The starting design is an antibody Fv modelled against Stage 0 sporulation protein M from Jeotgalibacillus.

Target: MFEKFFSSIGFEGAEIQTTVHPNTFSPGDTIEGLVTVIGGQSDQQIAGIELTLFVFHDNEHRSDSDFSYYDEELNQVMLKEISEIKANEKKECRFKMVLTKNHPTSSESVETYIQTKLLVHNGVDPEDKDIIIIK

Starting design: VH: QVQLQQSGAELVRPGTSVKVSCKASGYDLTYLAIEWIKQRPGQGLEWIGVIDADTGITNYNEKFRVKATLTADKSSSTAYMQLSSLTSDDSAVYFCARIKLDYWGQGTLVTVSA VL: DIVMTQAAPSVPVTPGESVSISCRSSKSLLYLRDDTFLFWFLQRPGQSPQVLIYRASNRVSGVPDRFSGSGSGTAFTLRISRVEAEDVGVYYCMQSLEAPATFGSGTRLEIK

The predicted pose of the binder on its target:
């Protein structure tokens, strides 16, 4: 079990967790992982599961120029095999995401993460974020 | 209706073992892991560990890795915690809870007395 | 292990007044710049703990809006406005960023 510790505390709606183990990769690798959907207190219809690969950049110049920040979306995968989750039910599906050979390595100024959204019909979509280390 | 029902209070002698049960109803025990939490009088809460009843995989607080053994029986929808080599420091109320900490057992008082 | 500190062991309050309970962590509880793995629990006398606030500032369904959580990084506050008699108990902060999960020592809310 490679889940974040206690990520679901207090959350009463349907939730989603993504597990990637190991979470360290090289550029050009394929990330493989498991998505777990856990039902809340009522049944919900699910439009899909959206996984998005982001790189966060904290650009810092050697001069006294201002800092700038941005997230770069590099890849997205849509999973549709789970269309419904019943109260207190668990469902799982697997995913793959390909890293390009040019994917930047992780550093204090460059951070790779996967954002996973459970697309529900009503309310705010539950989400999960997972750090990926690129060496 | 989700409920976690724990076994009753235990009065035990030092050096023995005790096994506390936590019976789940209203959901499938294998869907959400069960964790155990210790509360001594006048002290706060300490996390003991967690068990995934589907796989039997456990994760322990290092402080309790020798003291506590977590198991689960899918067929009876019951999680168990065994405490070994009991001393007076083990006298406490022990709670089971779902990993979401949304439903807790009522607590089991364990008293270790000569 | 991440150490959670609640400096005040108790706070007295008059019903209808407001109170704040503080909690500090030995390291930042921030995950990926916007998720803070800090939680608040209430244990009423003779009861099991119950979660009030998750991810630093979100109320669990059914928790009155007079409870609010704030803070980020290493410093956190639970505010209770218009305190009622049913609010009596011990309030714990907890982190779940890293195993083992760890709790603060608790702050007892006492009605004067």
């Amino acid at each position: 079990m490679f889940e974040k510790f206690f990520s679901s505390i207090g959350f009463e709606g349907a939730e989603i967790q993504t597990t990637v183990h190991p979470n360290t990769f090289s550029p050009g690798d394929t990330i493989e992982g498991l998505v777990t959907v856990i039902g809340g207190q009522s049944d919900q219809q699910i439009a899909g599961i959206e996984l998005t690969l982001f790189v966060f950049h904290d650009n810092e110049h050697r001069s006294d120029s201002d800092f700038s920040y941005y997230d770069e979306e590099l890849n997205q995968v849509m999973l549709k095999e789970i269309s419904e989750i019943k109260a207190n039910e668990k469902k799982e599906c697997r995913f793959k995401m390909v890293l390009t050979k040019n994917h930047p390595t992780s550093s204090e100024s460059v951070e790779t993460y996967i954002q996973t959204k459970l697309l529900v019909h009503n309310g705010v979509d539950p989400e999960d974020k997972d750090i990926i280390i690129i060496k | 209706q989700v409920q976690l029902q724990q076994s009753g209070a235990e009065l035990v002698r030092p050096g023995t073992s005790v096994k506390v049960s936590c019976k789940a109803s209203g959901y499938d025990l294998t869907y959400l892991a069960i964790e155990w939490i210790k509360q001594r009088p006048g002290q706060g809460l300490e996390w003991i560990g967690v068990i995934d009843a589907d796989t039997g995989i456990t994760n322990y607080n290092e402080k309790f890795r020798v003291k506590a053994t977590l198991t689960a029986d899918k067929s009876s929808s019951t999680a168990y915690m065994q405490l070994s080599s009991l001393t007076s420091d083990d006298s406490a109320v022990y709670f089971c809870a779902r990993i979401k900490l949304d439903y807790w057992g009522q607590g089991t008082l364990v008293t270790v007395s000569a | 292990d991440i150490v959670m500190t609640q400096a005040a062991p108790s706070v007295p309050v008059t019903p209808g007044e407001s109170v704040s309970i503080s909690c500090r962590s030995s390291k930042s509880l921030l995950y990926l710049r916007d998720d803070t793995f800090l939680f608040w629990f209430l244990q009423r006398p003779g009861q099991s703990p119950q979660v009030l606030i998750y991810r630093a500032s979100n109320r669990v369904s059914g928790v009155p809006d007079r409870f609010s959580g704030s803070g980020s990084g290493t410093a956190f506050t639970l505010r209770i406005s218009r305190v009622e008699a049913e609010d009596v108990g011990v309030y714990y902060c907890m982190q779940s960023l890293e195993a083992p999960a760890t709790f603060g020592s608790g702050t007892r809310l006492e009605i004067k």

All structures and binding effects here are computed, not measured. Numbering is sequential along each chain; residues marked heavy or light are the binder's, and the rest are the target's.

Both chains gather around the target's N-terminal loop, especially F6 and I9. Light CDR1 reaches strand residues including K129 and I131, while heavy CDR1 meets N88 to K90. Each design edits the template, the best so far.

## Heavy 101, light 31

Should heavy L101P and light Y31R go into affinity maturation? No; they are predicted to undermine binding. The leucine touched I9, while the tyrosine lay against K4 and I131 and hydrogen-bonded to K129's backbone. No reliable pose shows what replaces these contacts.

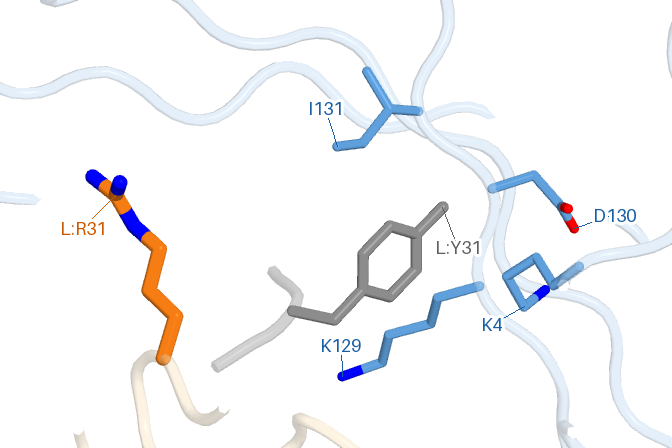
Light Y31R overlaid on the template's pose near K4, K129, D130 and I131, with the old side chain gray, the new orange and the target blue. Dashes in these pictures mark polar contacts in a single prediction; only those that persist from model to model count as bonds in the text.

## Heavy 99, light 39 and 96

If the binder carried heavy I99G, light F39Y and light S96G, would it bind more strongly? Yes, far more strongly in the prediction, and this becomes the template. The tyrosine keeps the I9 contact and adds a hydrogen bond to F6's backbone, presumably through its hydroxyl. The glycines give up packing against F6, and serine's bond to it, perhaps making room for the loop. No single edit can be credited.

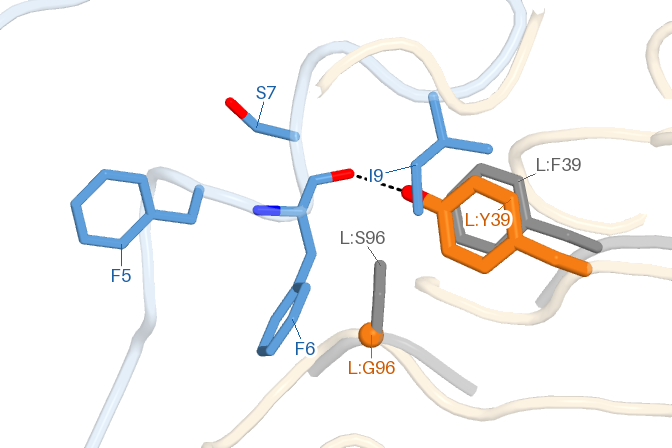
Light F39Y and light S96G beside F5, F6, S7 and I9.

## The same three positions

Is binding better after heavy G99R, light Y39F and light G96S? No, it is predicted to be far worse. Arginine gains a salt bridge to E15 and serine bonds to F6 again, but the tyrosine's bond disappears. Added contacts may not compensate for crowding the loop.

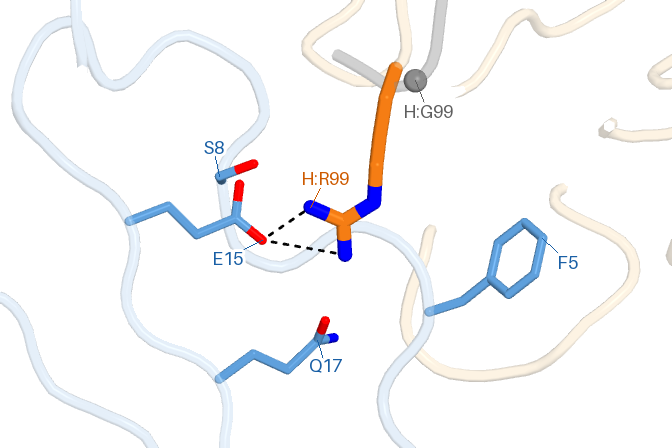
Heavy G99R among F5, S8, E15 and Q17.

## Light 31 and 39

Should light Y31R and light Y39F go forward? No; modelled binding drops sharply. The pose shifts, and arginine pairs with E3. Both tyrosines' backbone bonds, to K129, I131 and F6, are lost, which probably outweighs the new salt bridge.

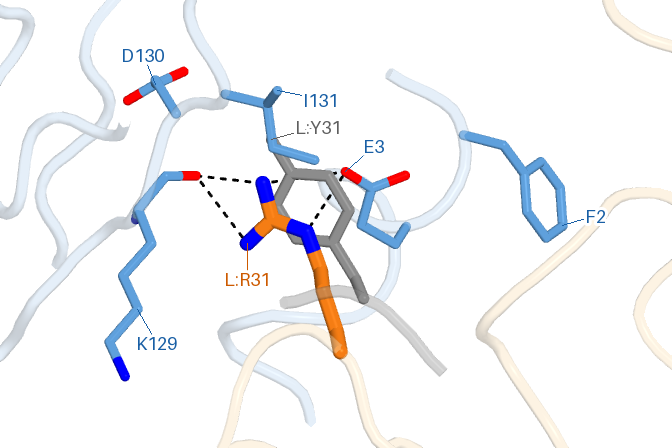
Light Y31R with E3, K129 and I131.

## Light 32, 37 and 39

Would light L32D, light F37N and light Y39K strengthen binding? No, it is expected to weaken greatly, and no dependable pose emerges. The old side chains covered Y113, I131, F2 and I9, largely nonpolar surfaces that probably suit charged or polar replacements poorly.

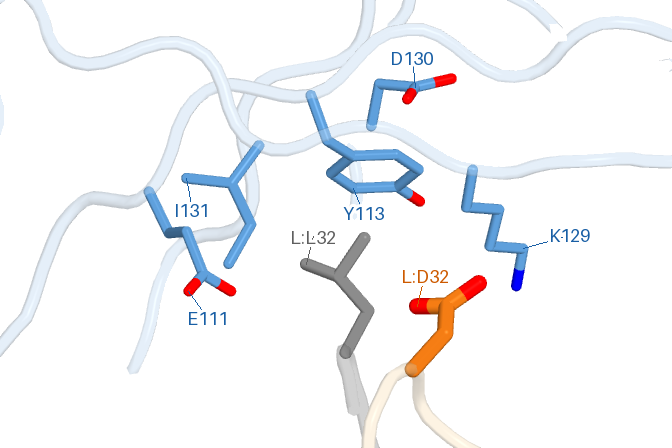
Light L32D overlaid on the template's pose near E111, Y113 and I131.

## Heavy 58 and 101

Is binding better after heavy T58L and heavy L101F? Better, yes, by prediction, and both enter the template. Where leucine touched I9, the larger phenylalanine reaches F6 too. Heavy 58 makes no lasting contact before or after, so the ring is the likelier cause, though it is not tested alone.

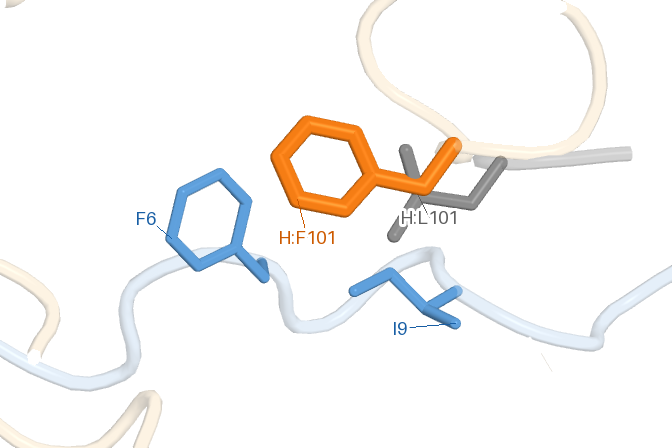
Heavy L101F beside F6 and I9.

## Heavy 31, light 37

Do heavy Y31T and light F37W belong in affinity maturation? No; they are predicted to reduce binding. Threonine bonds to N88's backbone and touches K90, but loses tyrosine's reach to I38 and G39. Tryptophan keeps S7 and trades K4 for E3. Either change could be responsible.

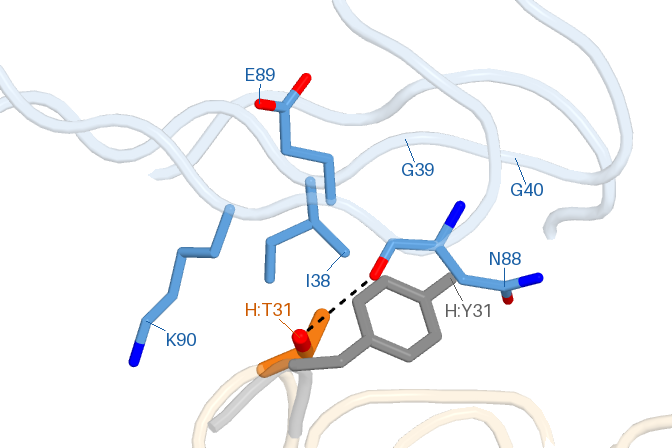
Heavy Y31T with I38, G39, N88 and K90.

## Heavy 31 and 100

With heavy Y31R and heavy K100Q, would binding get stronger? No, computed binding falls steeply, leaving the pose uncertain. Arginine removes the ring that rested on I38 and G39, and neutral glutamine cannot reproduce lysine's salt bridge with E15.

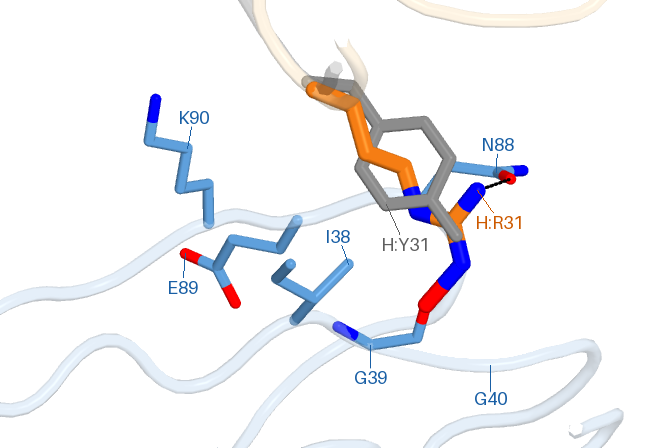
Heavy Y31R near I38, G39, N88 and E89.

## Heavy 54, light 34 and 96

Is binding better after heavy D54W, light D34N and light G96K? No, the prediction is much worse, with no trustworthy pose. Tryptophan replaces an aspartate beside K90 and the like-charged E92. Any relief of repulsion may be outweighed by losing light D34's salt bridge to K129, or by forcing lysine in beside F5.

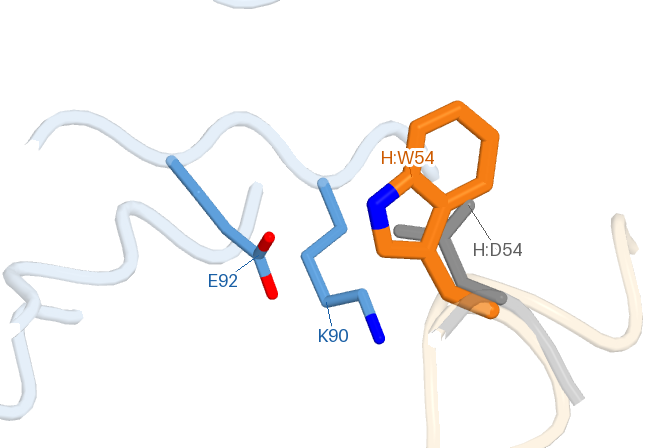
Heavy D54W overlaid on the template's pose near K90 and E92.

## Heavy 101, light 34 and 96

Should heavy F101L, light D34I and light G96S be adopted? No; predicted binding suffers badly. The edits remove the ring against F6 and I9, cancel the charge facing K129 and add bulk near F5. With the pose unresolved, their separate effects are unclear.

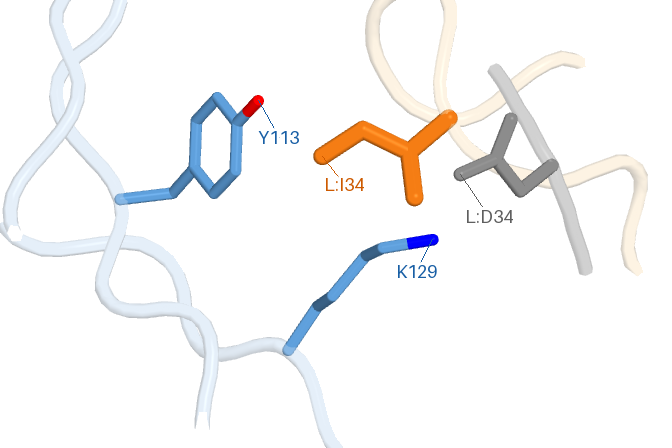
Light D34I beside Y113 and K129.

## Light 37 and 54

If the binder carried light F37Y and light Y54N, would it hold more tightly? No, its expected hold is far weaker, and it cannot be placed reliably. Small, polar asparagine probably cannot cover I9, G10 and F11 as the framework tyrosine did, though the added hydroxyl near K4 and S7 may also matter.

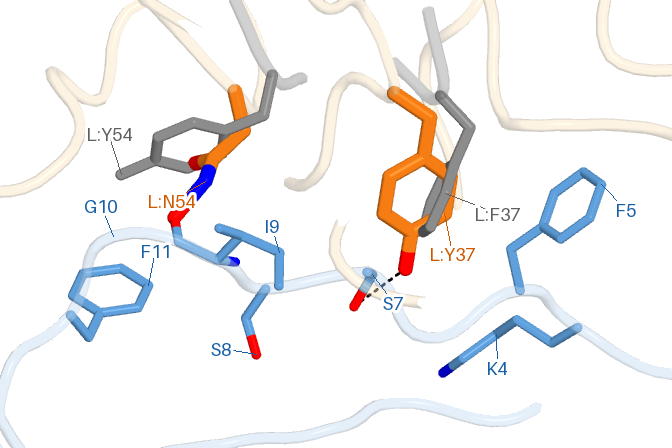
Light Y54N and light F37Y with K4, S7, I9 and F11.

## Heavy 30, light 54 and 55

Does binding improve after heavy T30D, light Y54N and light R55S? No, it is computed to be far worse, without a convincing pose. Threonine's bond to K90 involved backbone and might survive replacement. Losing the ring over I9 and arginine's bond to S7's backbone seems more costly.

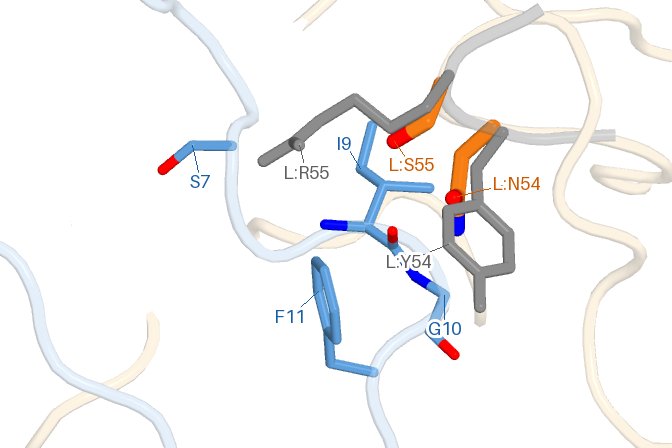
Light Y54N and light R55S overlaid on the template's pose near S7, I9, G10 and F11.

## Heavy 99 and 100, light 54

Should heavy G99K, heavy K100L and light Y54H go into affinity maturation? No; they severely undermine modelled binding. Histidine retains tyrosine's partners, and the new lysine only grazes the loop. Leucine still touches S8 but forfeits the E15 salt bridge and F11 backbone bond, a plausible source of the loss.

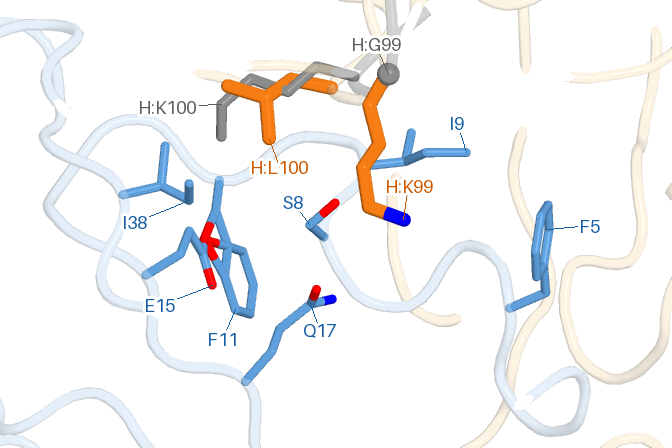
Heavy K100L and heavy G99K among S8, I9, F11 and E15.

## Heavy 101, light 96

Would heavy F101L with light G96S make binding stronger? No, much weaker in the prediction. Leucine still reaches F6 and I9, while serine touches F6 but loses glycine's backbone bond to F5. Heavy D52's salt bridge to K90 also disappears, suggesting that small central changes spread outward.

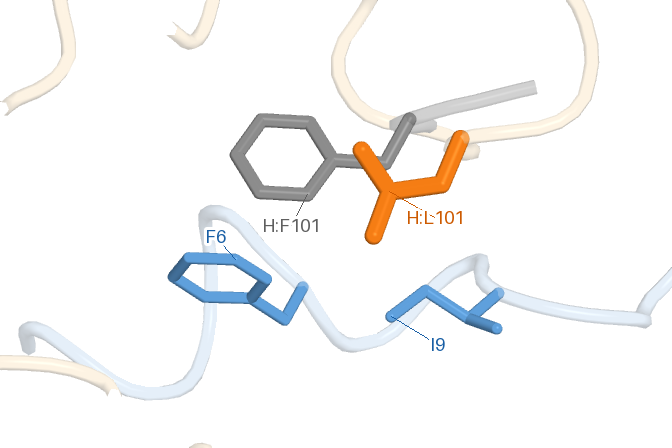
Heavy F101L against F6 and I9.

## Light 31, 34 and 37

Is binding better after light Y31I, light D34W and light F37Y? No, it is predicted to be worse. Isoleucine loses the contacts with E3, K4 and I131. Tryptophan exchanges the K129 salt bridge for packing against Y113 and K129, and the new tyrosine keeps S7 but not K4.

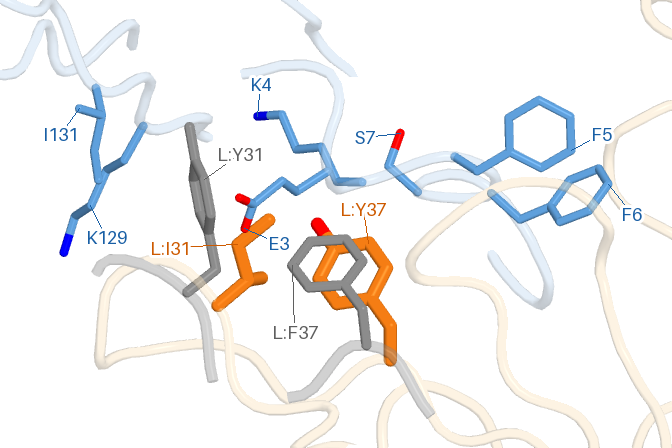
Light Y31I and light F37Y with E3, K4, S7 and I131.

## What the target wants

The best design carries heavy T58L, heavy I99G, heavy L101F, light F39Y and light S96G. Its predicted binding is far better than at the start, with moderate confidence in the interface.

Final design: VH: QVQLQQSGAELVRPGTSVKVSCKASGYDLTYLAIEWIKQRPGQGLEWIGVIDADTGILNYNEKFRVKATLTADKSSSTAYMQLSSLTSDDSAVYFCARGKFDYWGQGTLVTVSA VL: DIVMTQAAPSVPVTPGESVSISCRSSKSLLYLRDDTFLYWFLQRPGQSPQVLIYRASNRVSGVPDRFSGSGSGTAFTLRISRVEAEDVGVYYCMQGLEAPATFGSGTRLEIK

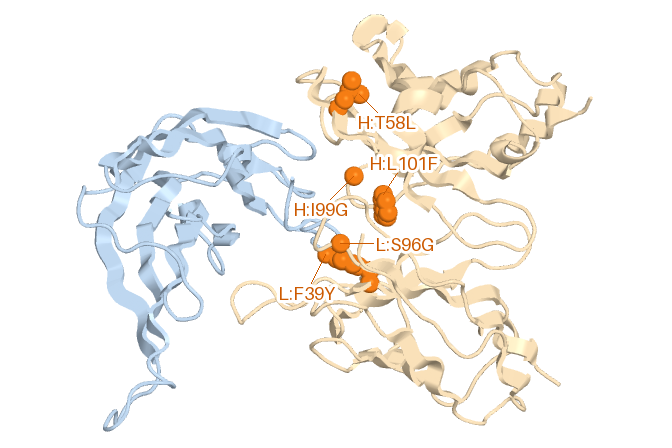
The final complex, with the target pale blue, the binder pale orange and side chains that differ from the start as orange spheres.

The predictions favor an aromatic cradle for the N-terminal loop: heavy F101 against F6 and I9, light Y39 bonding to F6's backbone, and light Y54 covering I9 to F11. Glycines at heavy 99 and light 96 appear to leave the loop room.

Around that core, they favor tyrosine at position 31 of both chains, nonpolar light L32 against Y113 and I131, and two charge pairs: heavy K100 with E15 and light D34 with K129.

Because edits came in groups, each preference is an inference. Together, the predictions argue against filling the glycine positions, replacing contact rings with small or charged residues, and neutralizing those charge pairs.